The target was a DUF1934 domain-containing protein from Mitsuokella, with this sequence: MSEKKPVIVKVRGSWQDAQGQKDSIRTVAKGHHYFHRGKHYVIYEDETVQEGSKVSTVLKIDGGMMTLLRKGILEQEQRFEKGCEHTSIYRTPYGNIDLSVRTEALTVDYGEVAGRIDVRYGLWVNGAFQSQNRLHIEVEEDRGA

The starting binder was an antibody Fv, with these heavy and light chains: VH: QVQLQESGPGLVAPSQSLSITCTVSGFSRTNYFLNWVRQPPGKGLEWLGMIFPQNIKFYNSALKSRLSISKDNSKSQVFLKMNSLHTDDTARYYCARAKGVHLYYWGQGTTLTVSS VL: DIVLTQSPASLSASVGETVTITCRASGNLNNKVAWYQQKQGKSPQLLVYYGNKLADGVPSRFSGSGSGTQYSLKINSLQPEDFGSYYCQHLYLDDSTFGGGTKLEIK

Predicted structure:
Amino acid sequence: MSEKKPVIVKVRGSWQDAQGQKDSIRTVAKGHHYFHRGKHYVIYEDETVQEGSKVSTVLKIDGGMMTLLRKGILEQEQRFEKGCEHTSIYRTPYGNIDLSVRTEALTVDYGEVAGRIDVRYGLWVNGAFQSQNRLHIEVEEDRGA
Amino acid sequence: QVQLQESGPGLVAPSQSLSITCTVSGFSRTNYFLNWVRQPPGKGLEWLGMIFPQNIKFYNSALKSRLSISKDNSKSQVFLKMNSLHTDDTARYYCARAKGVHLYYWGQGTTLTVSS
Amino acid sequence: DIVLTQSPASLSASVGETVTITCRASGNLNNKVAWYQQKQGKSPQLLVYYGNKLADGVPSRFSGSGSGTQYSLKINSLQPEDFGSYYCQHLYLDDSTFGGGTKLEIK
């Protein structure tokens, strides 16, 4: 297990729905990185979810898979693996949502602490196609100055 | 202070399409759960749909084929689109935002009249 | 689909009286019920959430109760400002819906 190092996590989610409508969202957060048993772990709190709520996010990354875990008012464990479909339960205050993700591409370019992850995937919500999505994540060392 | 303001065309002919805009202002302006609700004259509230921070959407099943909710985060705007308007779609349209899990913040509403 | 049936549809009462409004559901709501007040010409305002929790700034004369398929809003010692319409709501994905409403009028 490596020493935890402070990082800045930049997340851009984008999508295009079945009608061709596009949108995106950006999140910038401070977090920590460590390396354990062949995987990079990036931990941060997502401040963009809802006022007064805490959502802790963990990214588990290796060269072939990324797993996104969320805890708090939103709870999720979503796996991304090229050529695979992974189903998860997204627990929200408004109910539980069955998500299916079909990962079309996953690119991991990760150094010792800093790295980049790019994911393209189709998203199904409760069995119905919703959108074609892209998730782009940059992790940079936070050197404090 | 979170504020919501609806704007729309006011008067639309039957069979046409509607677009109503909800403009959100205040400190928290990125990810939120936003709902659309309407109220026909002299009648009760009718839930139309919701949009999640991750752009996941749910709609009133009776109206789903005619509704679309979208957003533009750069302008802090959420849109309600409704196709194939009927005179029965005449109502005051509200956007409402959750605080926690319940609809705490409401706009003043905008009136849509569907008439030839 | 979940259907909410409010009763009564209208109610006349005097200042100082205690009234109860009922919301009955076609399925178990698991306490995911809110109550709203709407005064004439105004937007709805949240009173109660999760069946029995008061929203910020709501007077303690309002209370919610119930479980499963039946929920109630009780208003103790009615004040002049309490007259208007009341709605229950289930907010749960595409099952989200309002009750038909209850108009509370001064007697």

Let's begin with the site, numbering each chain sequentially and calling binder residues heavy or light. The target's loop residue Y94 lay among heavy F33, M50 and F52 and light L91, Y92 and L93. Heavy CDR2 covered a largely hydrophobic strand surface, including target Y90, I97 and V125, and reached W15 and D17, while heavy CDR1 met the target loop around V49. Nothing was tested at the bench; all structures and effects on binding were computed.

The first candidate combined heavy Y32S, heavy I56Y and light L93Y, and the predicted effect on affinity was negligible. Heavy position 32 gave up a glancing contact with target V49, and heavy Y56 traded target Q130 for L99 and L123. Light Y93 added hydrogen bonds to target N126 and the N96 backbone. Extra contacts did not add up to an advantage, so the starting design remained the current lead.

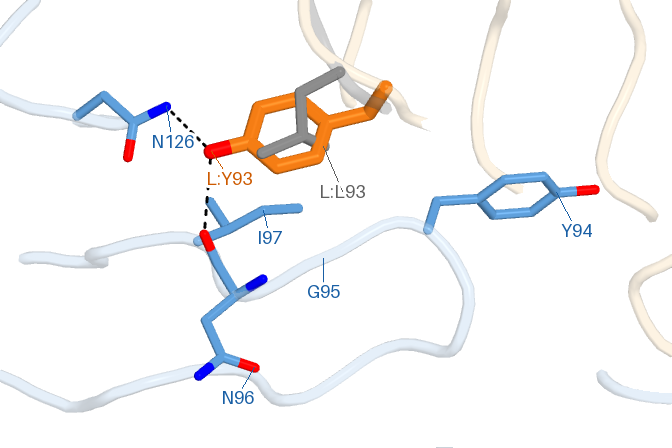
Light L93Y, with the old side chain gray, the new one orange, and target Y94, G95, N96, I97 and N126 blue. Only one of the repeated predictions is pictured each time, with dashes for its possible hydrogen bonds; only those that persist from model to model count as bonds in the text.

The heavy N55G variant was modelled as affinity-enhancing and became the current lead. Glycine gave up packing against target W15 but kept the backbone hydrogen bond to Q130. Meanwhile, heavy F52 reached target Y90, heavy S70 met Q21, and heavy K71 formed a salt bridge with D23. Removing the side chain may have let the loop and neighboring framework settle more comfortably.

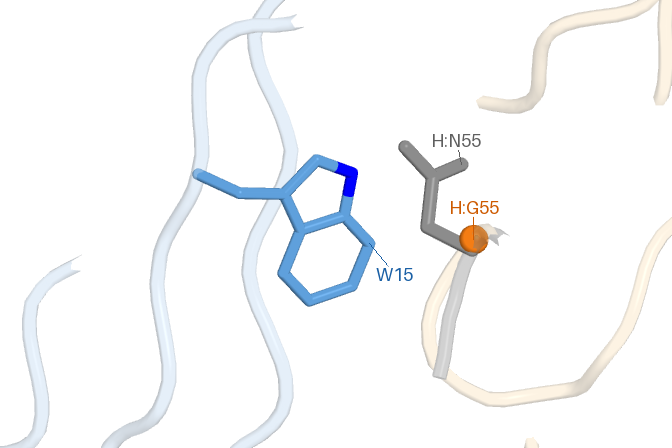
Heavy N55G beside target W15.

Heavy K57A, placed in the current lead, left predicted binding about where it was. Alanine lost the salt bridge to target D17, and the one between heavy K71 and target D23 went too. Apparently neither was essential. The lysine stayed.

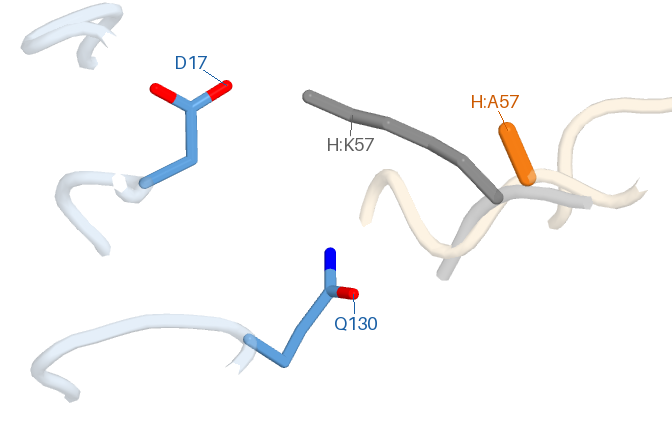
Heavy K57A with target D17 and Q130.

Had heavy N31M been adopted, the target was expected to be held about as tightly. The asparagine had made hydrogen bonds with the backbone of target E47 and T48. Methionine lost those, still lay against T48 and V49, and added I25, perhaps an even exchange of polar for nonpolar contact.

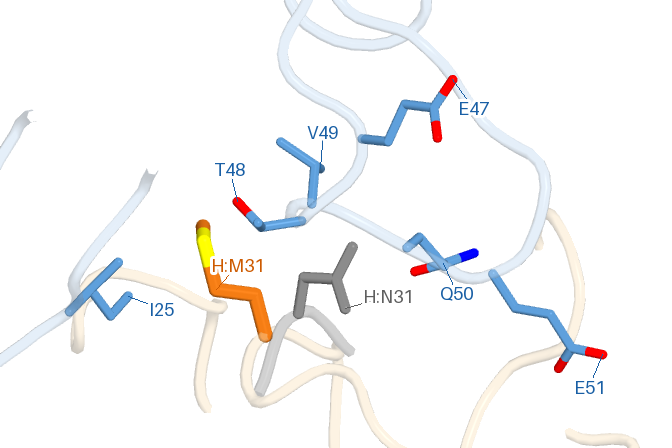
Heavy N31M with target I25 and E47 through E51.

In the heavy I56T mutant, predicted binding was preserved. The smaller, polar threonine left target Y90, kept V125 and hydrogen-bonded to Q130, which lost its bond to heavy G55. These shifts seemed to balance, and isoleucine was retained.

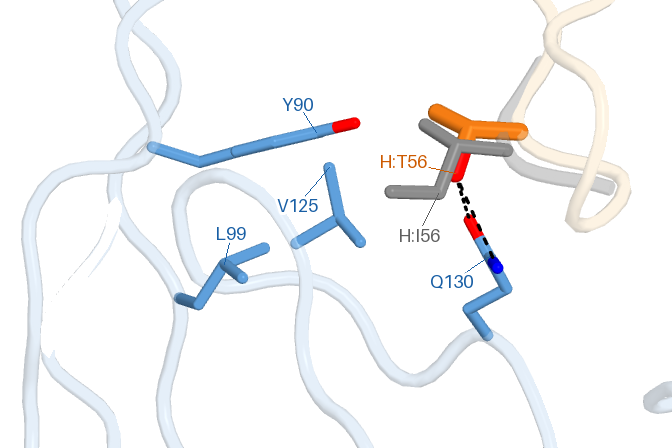
Heavy I56T among target Y90, L99, V125 and Q130.

For heavy F52Y, the computed effect on affinity was detrimental. Phenylalanine had nestled against target Y90, T92, Y94 and I97. Tyrosine gained a hydrogen bond to T92 but lost Y94, suggesting that accommodating the hydroxyl cost more than the bond repaid.

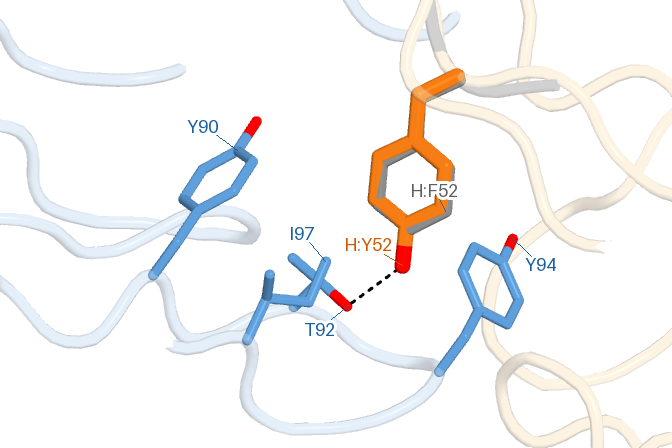
Heavy F52Y with target Y90, T92, Y94 and I97.

The candidate carrying heavy G55K, I56T and R97Y was predicted to be strongly affinity-reducing. Heavy K55 exchanged the bond to target Q130 for contacts with W15 and S24 and a salt bridge to D23, which heavy K71 lost. Heavy T56 had no lasting contact, and heavy Y97 rested on target Q50 where arginine had paired with E51. The threonine had been tolerated alone, so suspicion fell on the other changes or the combination.

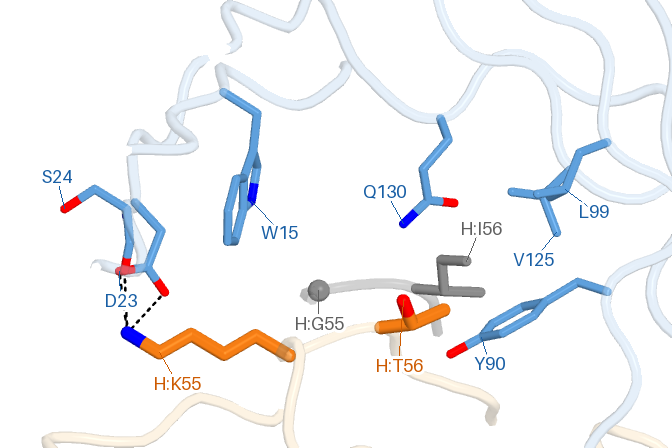
Heavy G55K and I56T near target W15, D23, S24, Y90, V125 and Q130.

Heavy N31L, M50F and I56L, placed together in the current lead, shifted modelled binding unfavorably. Heavy F50 still met target Y94, and heavy L56 kept Y90 and V125 while adding Q130. Heavy L31, however, lost the asparagine's hold on target E47 through V49. That was a plausible cost, though none of these changes was tried alone.

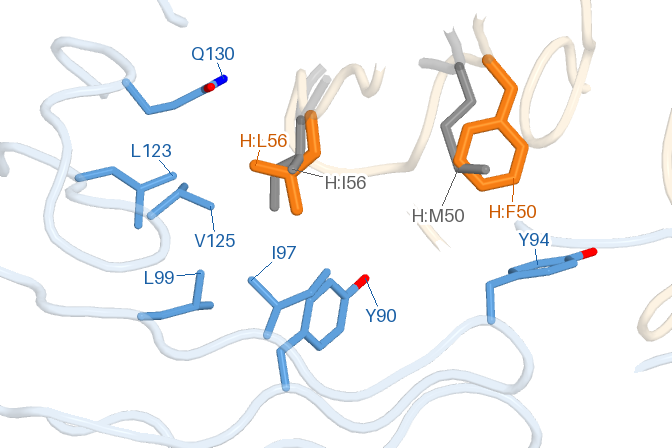
Heavy I56L and M50F near target Y90, Y94, V125 and Q130.

Had light L93F been adopted, the prediction was that the target would be held more weakly. Like leucine, phenylalanine touched target Y94, G95 and I97 and made a backbone hydrogen bond with Y94. These contacts did not explain the loss.

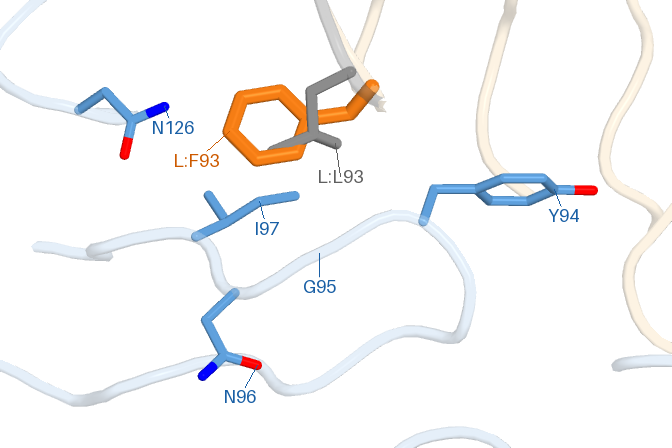
Light L93F beside target Y94 through I97 and N126.

With the light L91N mutant, computed binding was maintained. Leucine had pressed against target Y94, whereas asparagine only grazed it, so this contact seemed to contribute little. The change was not carried forward.

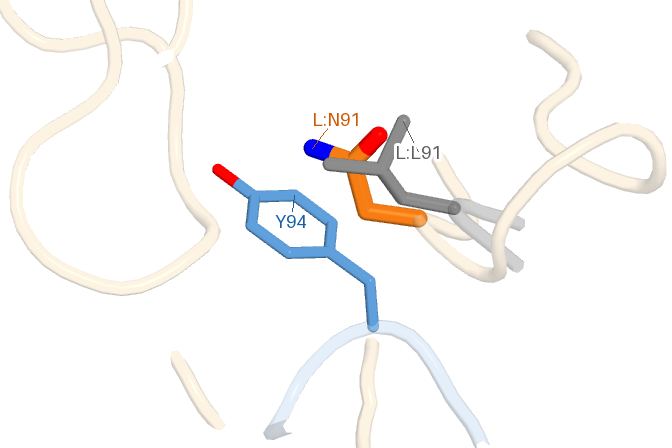
Light L91N next to target Y94.

The expected effect of heavy I56E on affinity was harmful. Glutamate left target Y90 and lay against V125 and Q130, and heavy G55 lost its bond to Q130. Threonine had done much the same without penalty, but it was neutral and supplied a replacement hydrogen bond. A charge beside this hydrophobic patch was probably the difficulty.

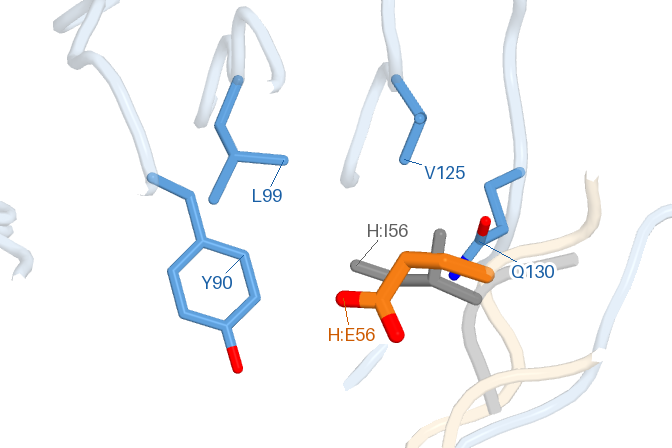
Heavy I56E among target Y90, L99, V125 and Q130.

In the modelled complex, heavy F52H was an affinity-reducing change. Of phenylalanine's partners, target Y90, T92, Y94 and I97, histidine kept only a faint contact with Y90. Together with the tyrosine result, this suggested that the site preferred a wholly nonpolar ring.

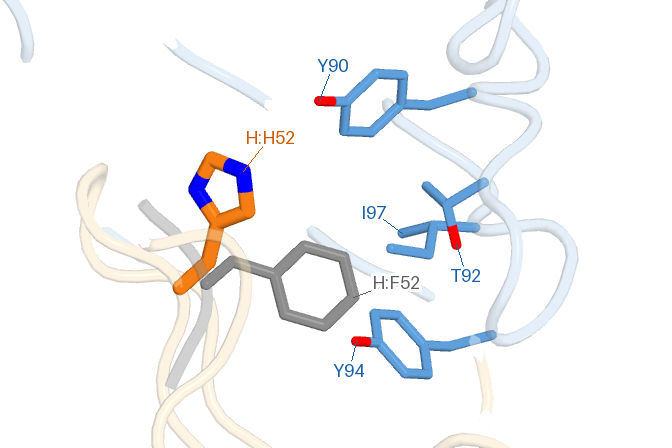
Heavy F52H with target Y90, T92, Y94 and I97.

Heavy G55I, introduced into the current lead, moved predicted binding unfavorably. Isoleucine kept the backbone bond to target Q130 and leaned on W15, as the original asparagine had. The packing against target Y90 and Q21 and the D23 salt bridge that had arrived with glycine all disappeared. A side chain here seemed to hinder the fit of its neighbors.

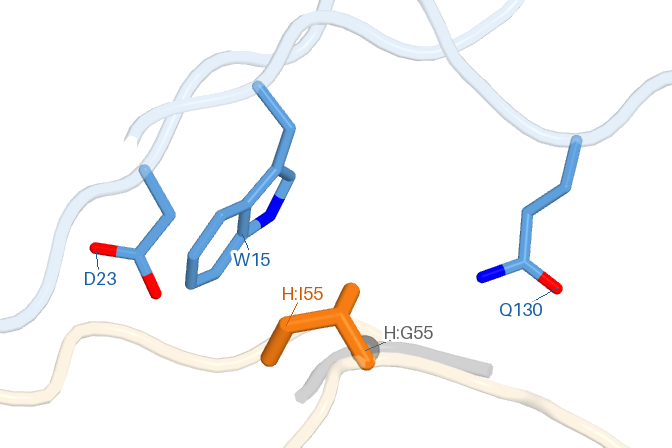
Heavy G55I with target W15, D23 and Q130.

With heavy F58I, heavy K99R and light D94E in place, the target was predicted to be held more tightly, and this candidate became the current lead. Heavy I58 kept target I97 but released V125. Heavy R99 formed a salt bridge with target E51, where lysine had found no stable partner, and light position 94, previously out of contact, just brushed N126. Heavy K57 also took over the backbone bond to target Q130 from heavy G55. The new charge pair was an attractive explanation, but the gain could only be assigned to the group.

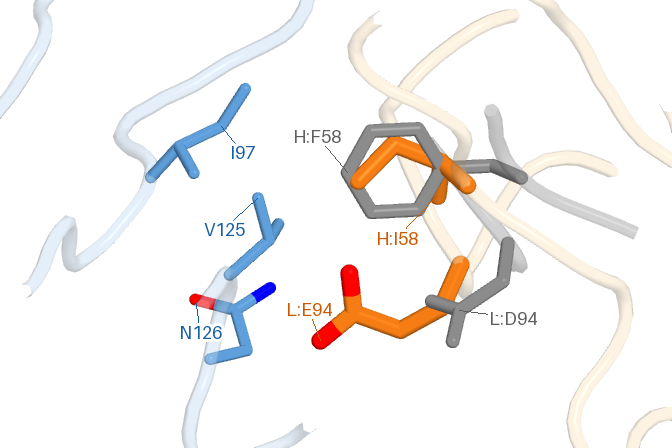
Heavy F58I and light D94E with target I97, V125 and N126.

In the heavy T30Y mutant, modelled binding was essentially preserved. Threonine had only skimmed target I25, while tyrosine spread across T48, Q50 and E51. Heavy F27 and N31 lost some contacts with that same loop, possibly cancelling the benefit, and threonine stayed.

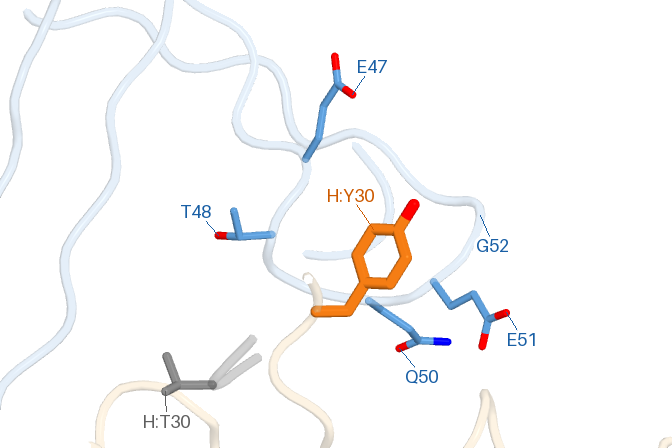
Heavy T30Y near target E47, T48, Q50, E51 and G52, with the old binder laid onto the new pose.

For heavy L34V, no appreciable effect on affinity was expected. Neither side chain at this CDR1 position made sustained contact with the target, and the current lead stood.

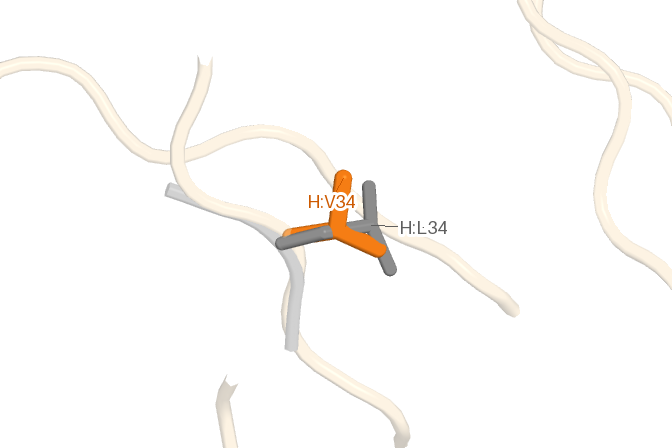
Heavy L34V, with no target residue near enough to draw.

The heavy F33V variant was computed to be affinity-enhancing and was kept. Phenylalanine had touched target Q50 and Y94, while valine touched only Y94. Nearby, heavy F52 shifted from target Y90 onto Y94, and heavy I56 gained L99. The smaller side chain may have made room for heavy CDR2 to fit the hydrophobic surface better.

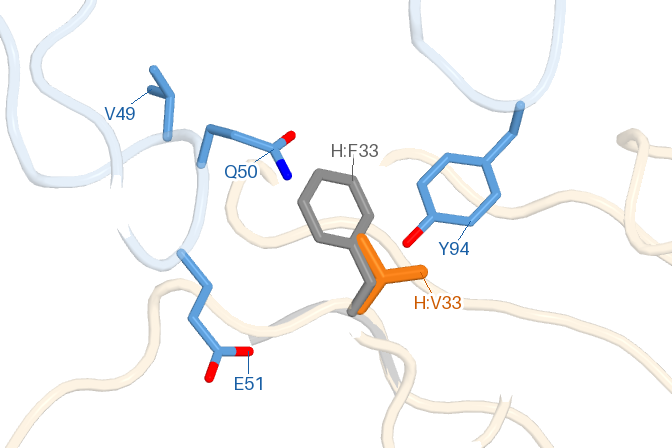
Heavy F33V with target V49, Q50, E51 and Y94.

That candidate was the best overall, carrying heavy F33V, N55G, F58I and K99R with light D94E. It was predicted to bind far better than the start, and its interface was modelled with confidence.

Its sequences were these: VH: QVQLQESGPGLVAPSQSLSITCTVSGFSRTNYVLNWVRQPPGKGLEWLGMIFPQGIKIYNSALKSRLSISKDNSKSQVFLKMNSLHTDDTARYYCARARGVHLYYWGQGTTLTVSS VL: DIVLTQSPASLSASVGETVTITCRASGNLNNKVAWYQQKQGKSPQLLVYYGNKLADGVPSRFSGSGSGTQYSLKINSLQPEDFGSYYCQHLYLEDSTFGGGTKLEIK

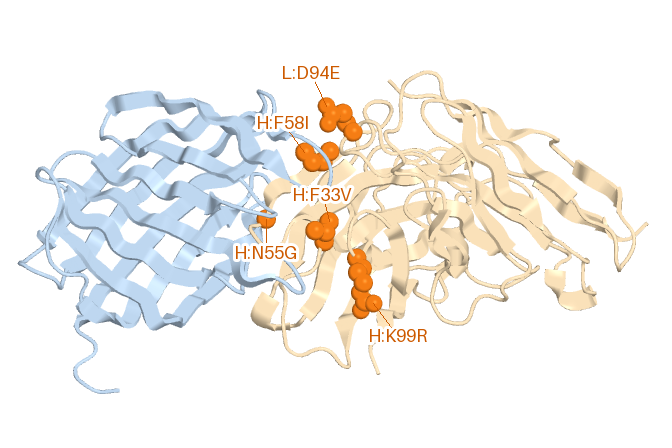
The whole final complex, with the target pale blue, the binder pale orange, and side chains that differ from the start as orange spheres.

So what did this target want from a binder? The predictions favored nonpolar side chains fitted around its Y94 and across the neighboring Y90, I97, L99 and V125. That meant phenylalanine at heavy 52, leucine at light 93 and a compact valine at heavy 33, with an uncharged residue such as isoleucine or threonine at heavy 56. They also favored glycine at heavy 55 and, as a group, heavy I58, heavy R99 and light E94, which left arginines at heavy 97 and 99 paired with target E51.

They argued against polar rings at heavy 52, larger residues at heavy 55, a negative charge at heavy 56 and phenylalanine at light 93. Heavy 30, heavy 57 and light 91 each tolerated a quite different side chain. Added bulk alone never improved predicted binding, whereas both single changes that did improve it made a side chain smaller.